# Editing a minibinder for a DUF3293 protein

The target is a DUF3293 domain-containing protein from Rhodanobacteraceae.

Target sequence: MDERLLVAYRRTDYRVRLPGGGTTSLHVDTPVPATLHALVGTSPWGFITAWHPGSRRAPRDTNRQAQRRLLAELLADPATRAILAAVGVGADGWREPSLFAIGTPHVVLERLAAAFGQRAFLAGSGQGLARLVWTPQLTWVNGDS

Starting binder: MKFPFKVYVGDKVISTAEELDELMKELGLSVDEDDPVERVLSEIVVLIDKLKDSDQSVLIEPE

Predicted complex (target, then binder):
Amino acid sequence: MDERLLVAYRRTDYRVRLPGGGTTSLHVDTPVPATLHALVGTSPWGFITAWHPGSRRAPRDTNRQAQRRLLAELLADPATRAILAAVGVGADGWREPSLFAIGTPHVVLERLAAAFGQRAFLAGSGQGLARLVWTPQLTWVNGDS
Amino acid sequence: MKFPFKVYVGDKVISTAEELDELMKELGLSVDEDDPVERVLSEIVVLIDKLKDSDQSVLIEPE
């Protein structure tokens, strides 16, 4: 495990824009904030992105196309109940457009994160802890299924 | 074209491709996509990217 990468994820502010106004924040190994409890209920949820596939900077149009494909995959899963616009904000001010998906099973989220070359994503169920989920490096390298 | 989901952008409810195109126009945004489904998805992604620094919410709710 890369200790610098783990520290970066633990310092990331995972922001979700709430319907009706305002923002709420999630953090690794911290309980889901009360502001999200009604939305998530007891459902699985994930904070996921396709931005910078393979952990490499990419042109904005490339990132948008990857995110479009991720959005399509999330909507194609019949368990997905809602998707909210979100943004990951790194300690250095780095901002990454993201999707907060409610209902999507964790196994599906893990497969999608690997398919889009993401090293990790944030996930949980209901009011439990937000957990960092690592994708397998071999799956990440070998791509799309 | 009616979507199999609703899109909420702040207070606006968007249920058709025409409504989404109109919102994109109002914001000075466009996408270069002819396929109706791919166009809708591309527009939503552009909205989320453009609104990421604002307080505007985007909620997508399958029907």

Every structure and outcome here is a computed prediction, not a measurement.

## The binder's second helix and the loop beyond

Step 1. Do A17V and Q56R improve predicted affinity? Binder A17, in the first helix, has no consistent target contact, and loop residue Q56 only grazes target R17.

Prediction: No, affinity is steady. V17 and R56 stay just as peripheral, which probably explains it. The starting binder remains the working design.

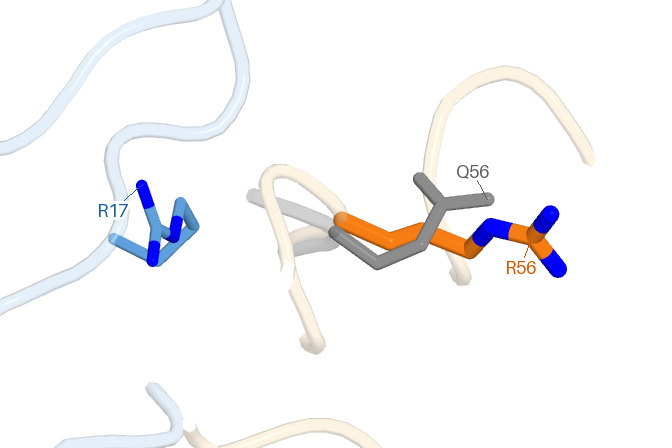
Q56R beside target R17, with the old side chain gray, the new one orange and target residues blue. Throughout, dashed lines are the polar contacts of just the one model drawn; a bond that most other predictions lack is treated as absent in the text.

Step 2. Would E38D, V46A, S54R and V58N be an upgrade for modelled binding? Binder E38 forms a salt bridge with target R68, V46 touches target R64, and S54 makes a backbone hydrogen bond to target R17. V58, in the third strand, packs against target A85 and pairs with its backbone.

Prediction: No, a large downgrade. No reliable pose emerges, so contacts cannot tell us why.

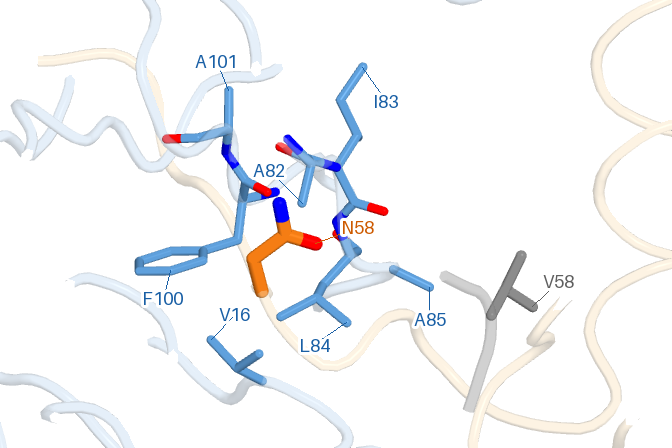
V58N overlaid on the earlier pose, near target I83, L84 and A85.

Step 3. Is the L41N, S42Q, I44L, Q56R variant a stronger predicted binder? Binder L41 rests against target R68, L71 and A72, and I44 against target L71. S42 and Q56 brush target R68 and R17, respectively.

Prediction: No, it is far weaker. Q42 meets target R68 and L44 keeps target L71, but N41 loses target L71 and A72, and D49 leaves target W51. Polar asparagine on a hydrophobic patch is a plausible cause.

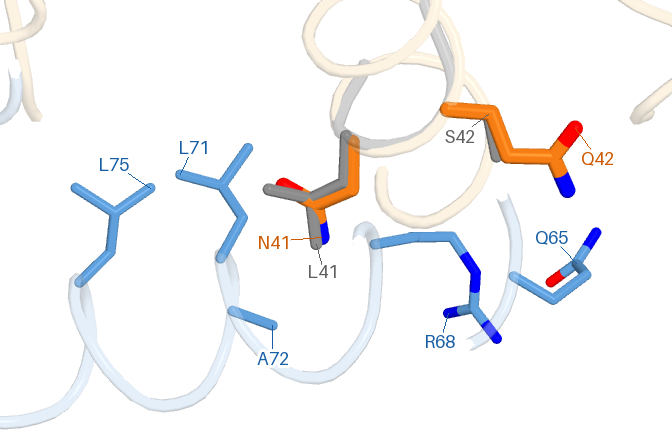
L41N and S42Q against target R68, L71 and A72.

## Where helix and strand meet the target

Step 4. What is the expected affinity change for S42G, I48M, Q56I and I60V? Binder S42 and Q56 graze target R68 and R17, while I48 touches target A85. I60 contacts target L75 and I83, pairing with the latter's backbone.

Prediction: An increase, and all four edits enter the working design. M48 reaches target L99 as well as A85. V60 gives up packing against target I83 but keeps the backbone bond, and binder P62 joins it against target L75. G42 and I56 stay marginal. Better hydrophobic fit may be responsible, though no edit is isolated.

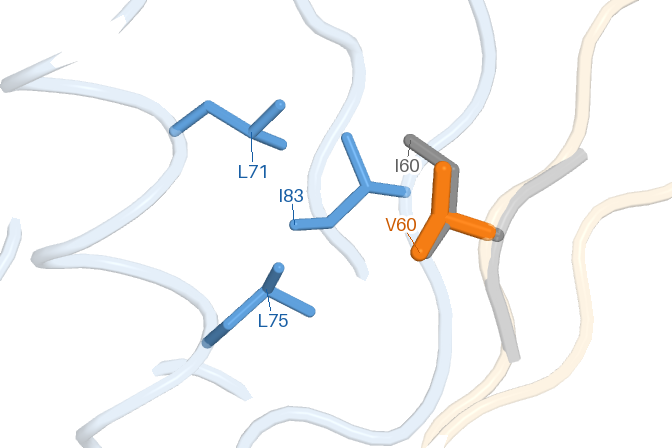
I60V among target L71, L75 and I83.

Step 5. Following E38K and V60A, how does modelled binding compare with the working design? Binder E38 pairs with the charge of target R68, while V60 touches target L75 and bonds to target I83's backbone.

Prediction: It binds much worse. K38 lies against target R68, which also loses a salt bridge to binder E33. A60 shifts to target T80 and the backbone of target R81. Charge repulsion, a slipped strand or both could be responsible.

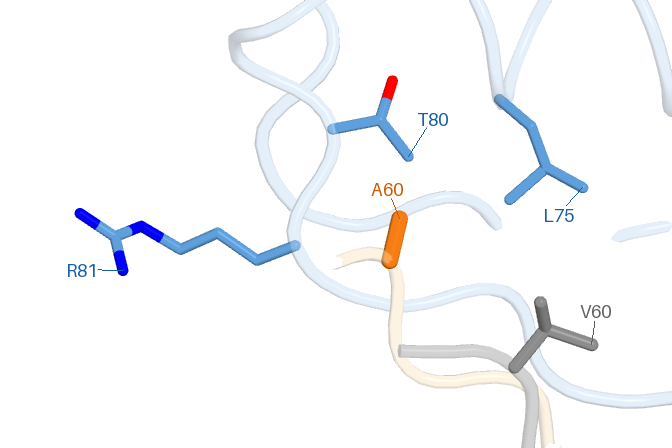
V60A near target L75, T80 and R81, with the old binder overlaid on the new pose.

Step 6. Do S54T and L59M improve predicted affinity? Binder S54 hydrogen-bonds to target R17, and L59 leans on target L84.

Prediction: No, affinity is steady, so neither is kept. Both contacts survive, and M59 adds target P19, apparently to little effect.

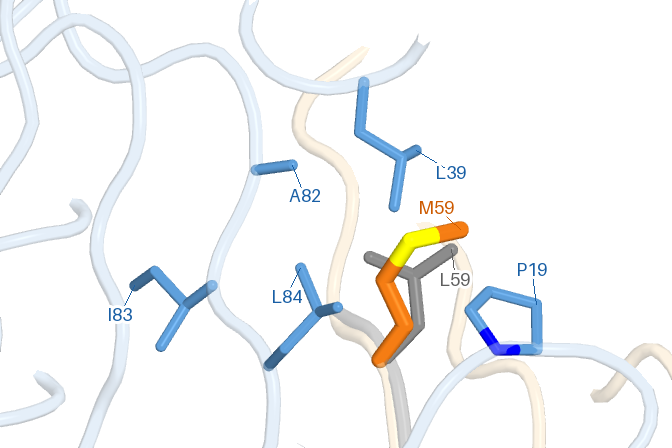
L59M with target P19 and L84.

Step 7. Suppose we swap in M48Q, K50Y, S57P and L59M: is that a predicted upgrade? Binder M48 contacts target A85 and L99, K50 sits near target R64, S57 touches target R17, and L59 touches target L84.

Prediction: No, a steep downgrade. Q48 loses target L99, Y50 makes no lasting contact, and P57 and M59 reach target P19. Binder P62 also leaves target R81. Glutamine may be too polar for the spot methionine fills.

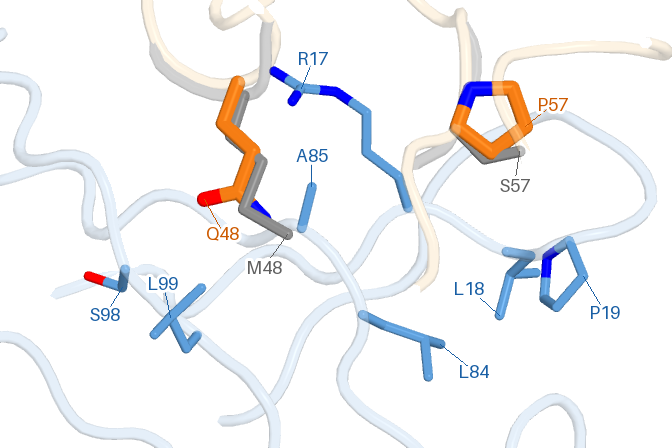
M48Q and S57P with target R17, P19, A85 and L99.

## Along the target's arginine-rich helix

Step 8. Is the E33D, K50R variant a stronger predicted binder? Binder E33 forms a salt bridge with target R68, and K50 lies near the likewise positive target R64.

Prediction: No, it binds about as well and is set aside. Both edits preserve charge and contacts, so the electrostatics probably change little.

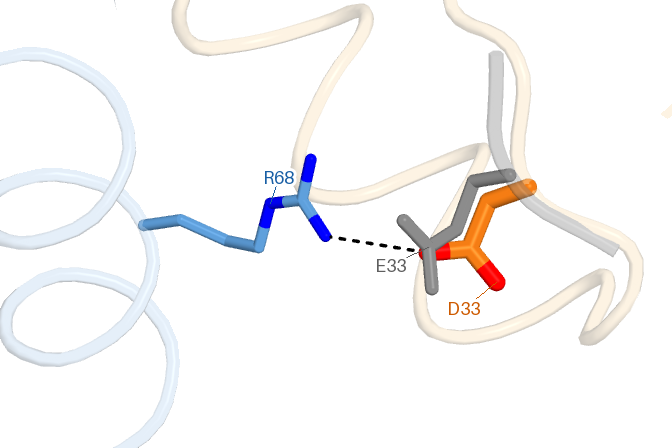
E33D beside target R68.

Step 9. What affinity change is expected from V45D, S54Q, I56D and P62S? Binder V45 nestles against target R64, Q67 and R68. S54 bonds to target R17, I56 skims it, and P62 contacts target L75 and R81.

Prediction: A large decrease. Without a dependable pose the cause is uncertain, though losing nonpolar packing at binder positions 45 and 62 could contribute.

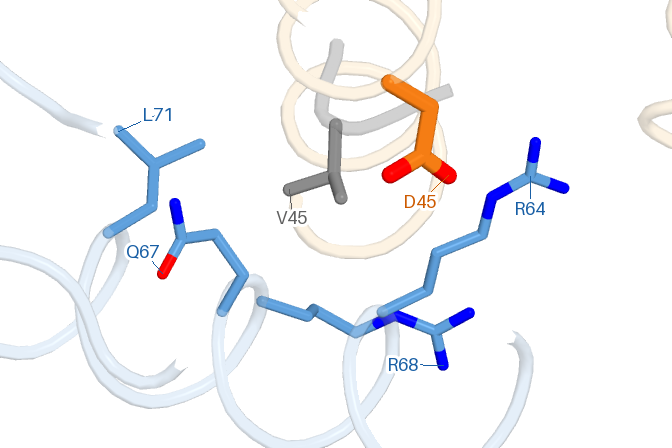
V45D overlaid on the earlier pose, among target R64, Q67, R68 and L71.

Step 10. After M48Y, S57L, L59V and V60D, how does modelled binding compare with the working design? Binder M48 touches target A85 and L99, S57 target R17, L59 target L84, and V60 target L75 and I83.

Prediction: It binds far worse. Again the pose is unresolved. One suspect is aspartate at position 60, since burying a charge against leucine is costly.

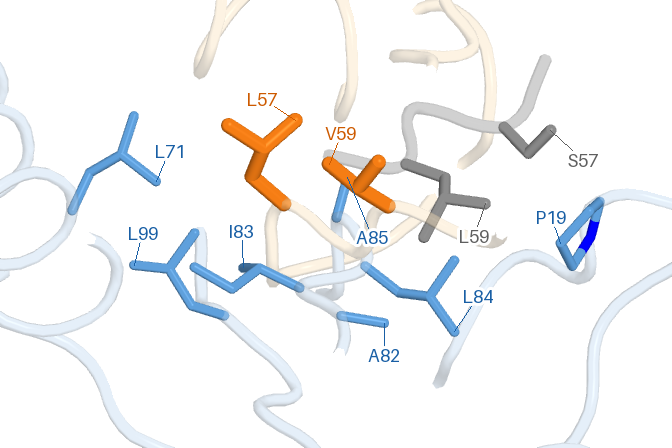
L59V and S57L overlaid on the earlier pose, near target P19, L84 and A85.

Step 11. Do F3L and E38I improve predicted affinity? Binder F3, in a loop, has no stable target contact, and E38 forms its salt bridge with target R68.

Prediction: Yes, affinity improves, and both join the working design. I38 packs against target R68, which loses its salt bridges to binder positions 33 and 38. Arginine's hydrocarbon stem may suit a nonpolar neighbour. L3 makes no steady contact, but could contribute indirectly.

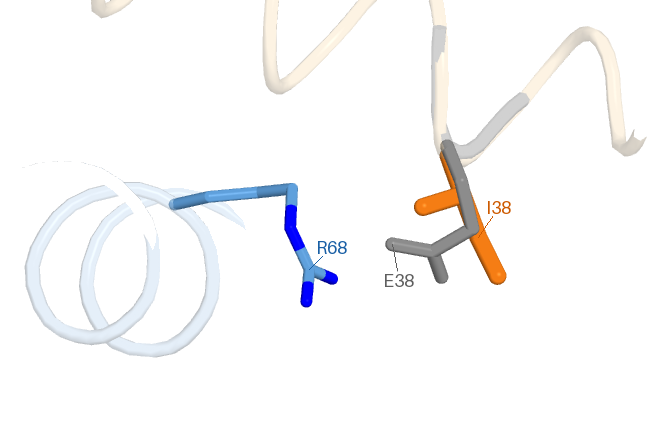
E38I beside target R68.

## The binder's third strand and the loop before it

Step 12. Would D53P, S54A, S57V and V60L upgrade modelled binding? Binder D53 forms a salt bridge with target R95, S54 and S57 contact target R17, and V60 meets target L75 and I83.

Prediction: No, a major downgrade. P53 and A54 merely graze target R17, and L60 only skims target R81 and A82. V57 takes over V58's backbone bond to target A85, suggesting that the strand has slid out of register.

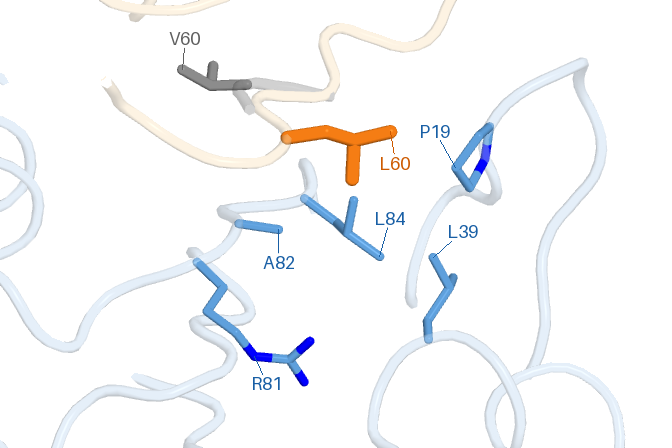
V60L near target R81 and A82, with the old binder overlaid on the new pose.

Step 13. Is the S57P, L59M variant a stronger predicted binder? Binder S57 rests on target R17, and L59 on target L84.

Prediction: No, it binds about as well, and the working design stands. P57 moves to target L18 and P19, while M59 adds target P19. This edge seems tolerant.

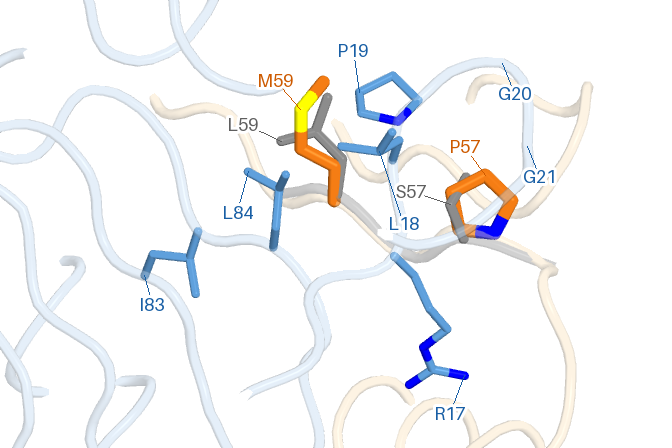
L59M and S57P with target R17, L18, P19 and L84.

Step 14. What is the expected affinity change for K50Y, S54T, S57P and V60I? Binder K50 neighbours target R64, both serines contact target R17, and V60 meets target L75 and I83.

Prediction: None to speak of, so the edits are dropped. Y50 has no steady partner, T54 brushes target R17, and P57 spans target R17 to P19. I60 keeps the backbone bond and packs against target L71, L75 and I83, while P62 loses target L75. With K50Y, S57P and L59M all tolerated in other combinations, M48Q becomes the likeliest cause of step 7's drop.

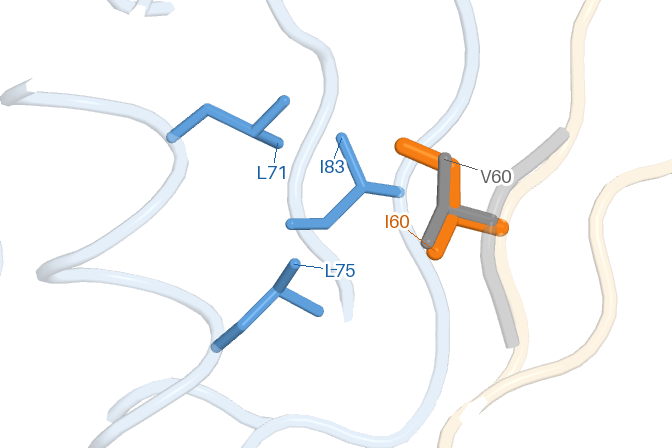
V60I among target L71, L75 and I83.

Step 15. With S54T and L59M applied to the current working design, how does modelled binding compare? Binder S54 still bonds to target R17, and L59 touches target L84.

Prediction: It binds comparably, and neither is kept. As in step 6, both contacts persist, and M59's reach to target P19 seems to add little.

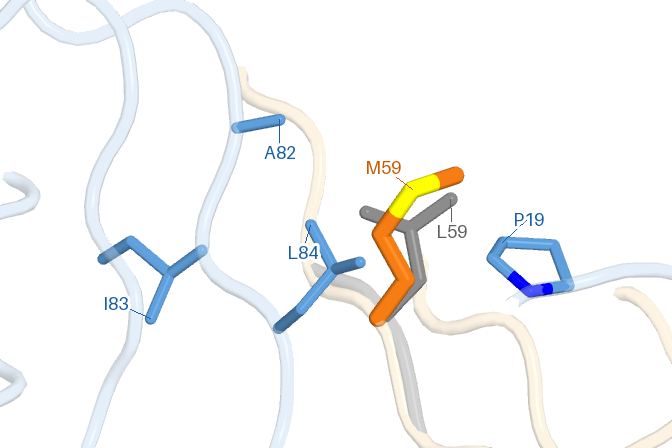
L59M beside target P19 and L84.

Step 16. Do V58W and L59E improve predicted affinity? Binder V58 packs and backbone-pairs with target A85, and L59 lies against target L84.

Prediction: No, affinity drops sharply. W58 keeps the backbone bond and spreads over target I83, L84, A85 and L99, while M48 shifts from target A85 to P97. E59 stays on target L84. Tryptophan may crowd M48, and glutamate is probably a poor partner for leucine.

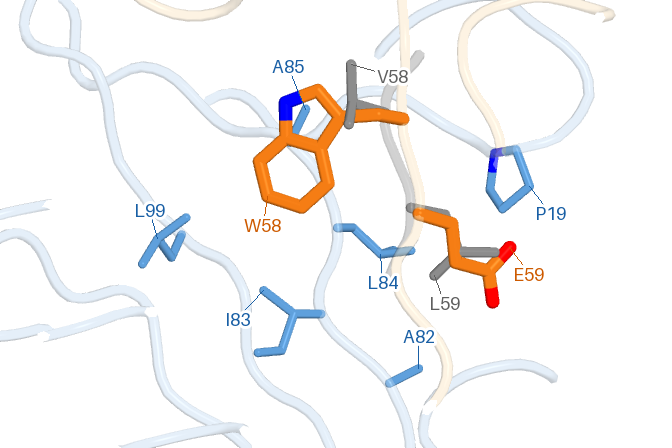
V58W and L59E with target I83, L84, A85 and L99.

## The whole interface

The best predicted design comes from step 11 and carries F3L, E38I, S42G, I48M, Q56I and I60V.

Final binder: MKLPFKVYVGDKVISTAEELDELMKELGLSVDEDDPVIRVLGEIVVLMDKLKDSDISVLVEPE

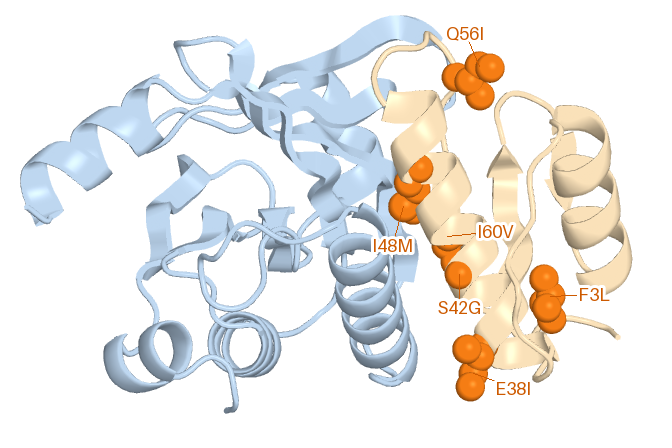
The final complex, with the target pale blue, the binder pale orange and side chains changed from the start as orange spheres.

The predictions favor a binder helix with a nonpolar face: I38, L41, I44, V45 and V46 against the target helix from R64 to A72, and M48 reaching target A85 and L99. Acidic residues complement it, with binder D49 pairing with target R60 and R64, D53 with target R95, and D55 with target R17, though none is tested alone.

They also favor a strand held in register, with binder V58 bonded to target A85's backbone and valine or isoleucine at position 60 bonded to target I83's. Binder position 59 accepts leucine or methionine, and positions 50, 54 and 57 allow some variety.

The things to avoid, all inferred from combined edits, are polar or charged side chains at binder positions 41, 45, 48, 59 and 60, lysine at 38, great bulk at 58, and changes that shift the strand's pairing.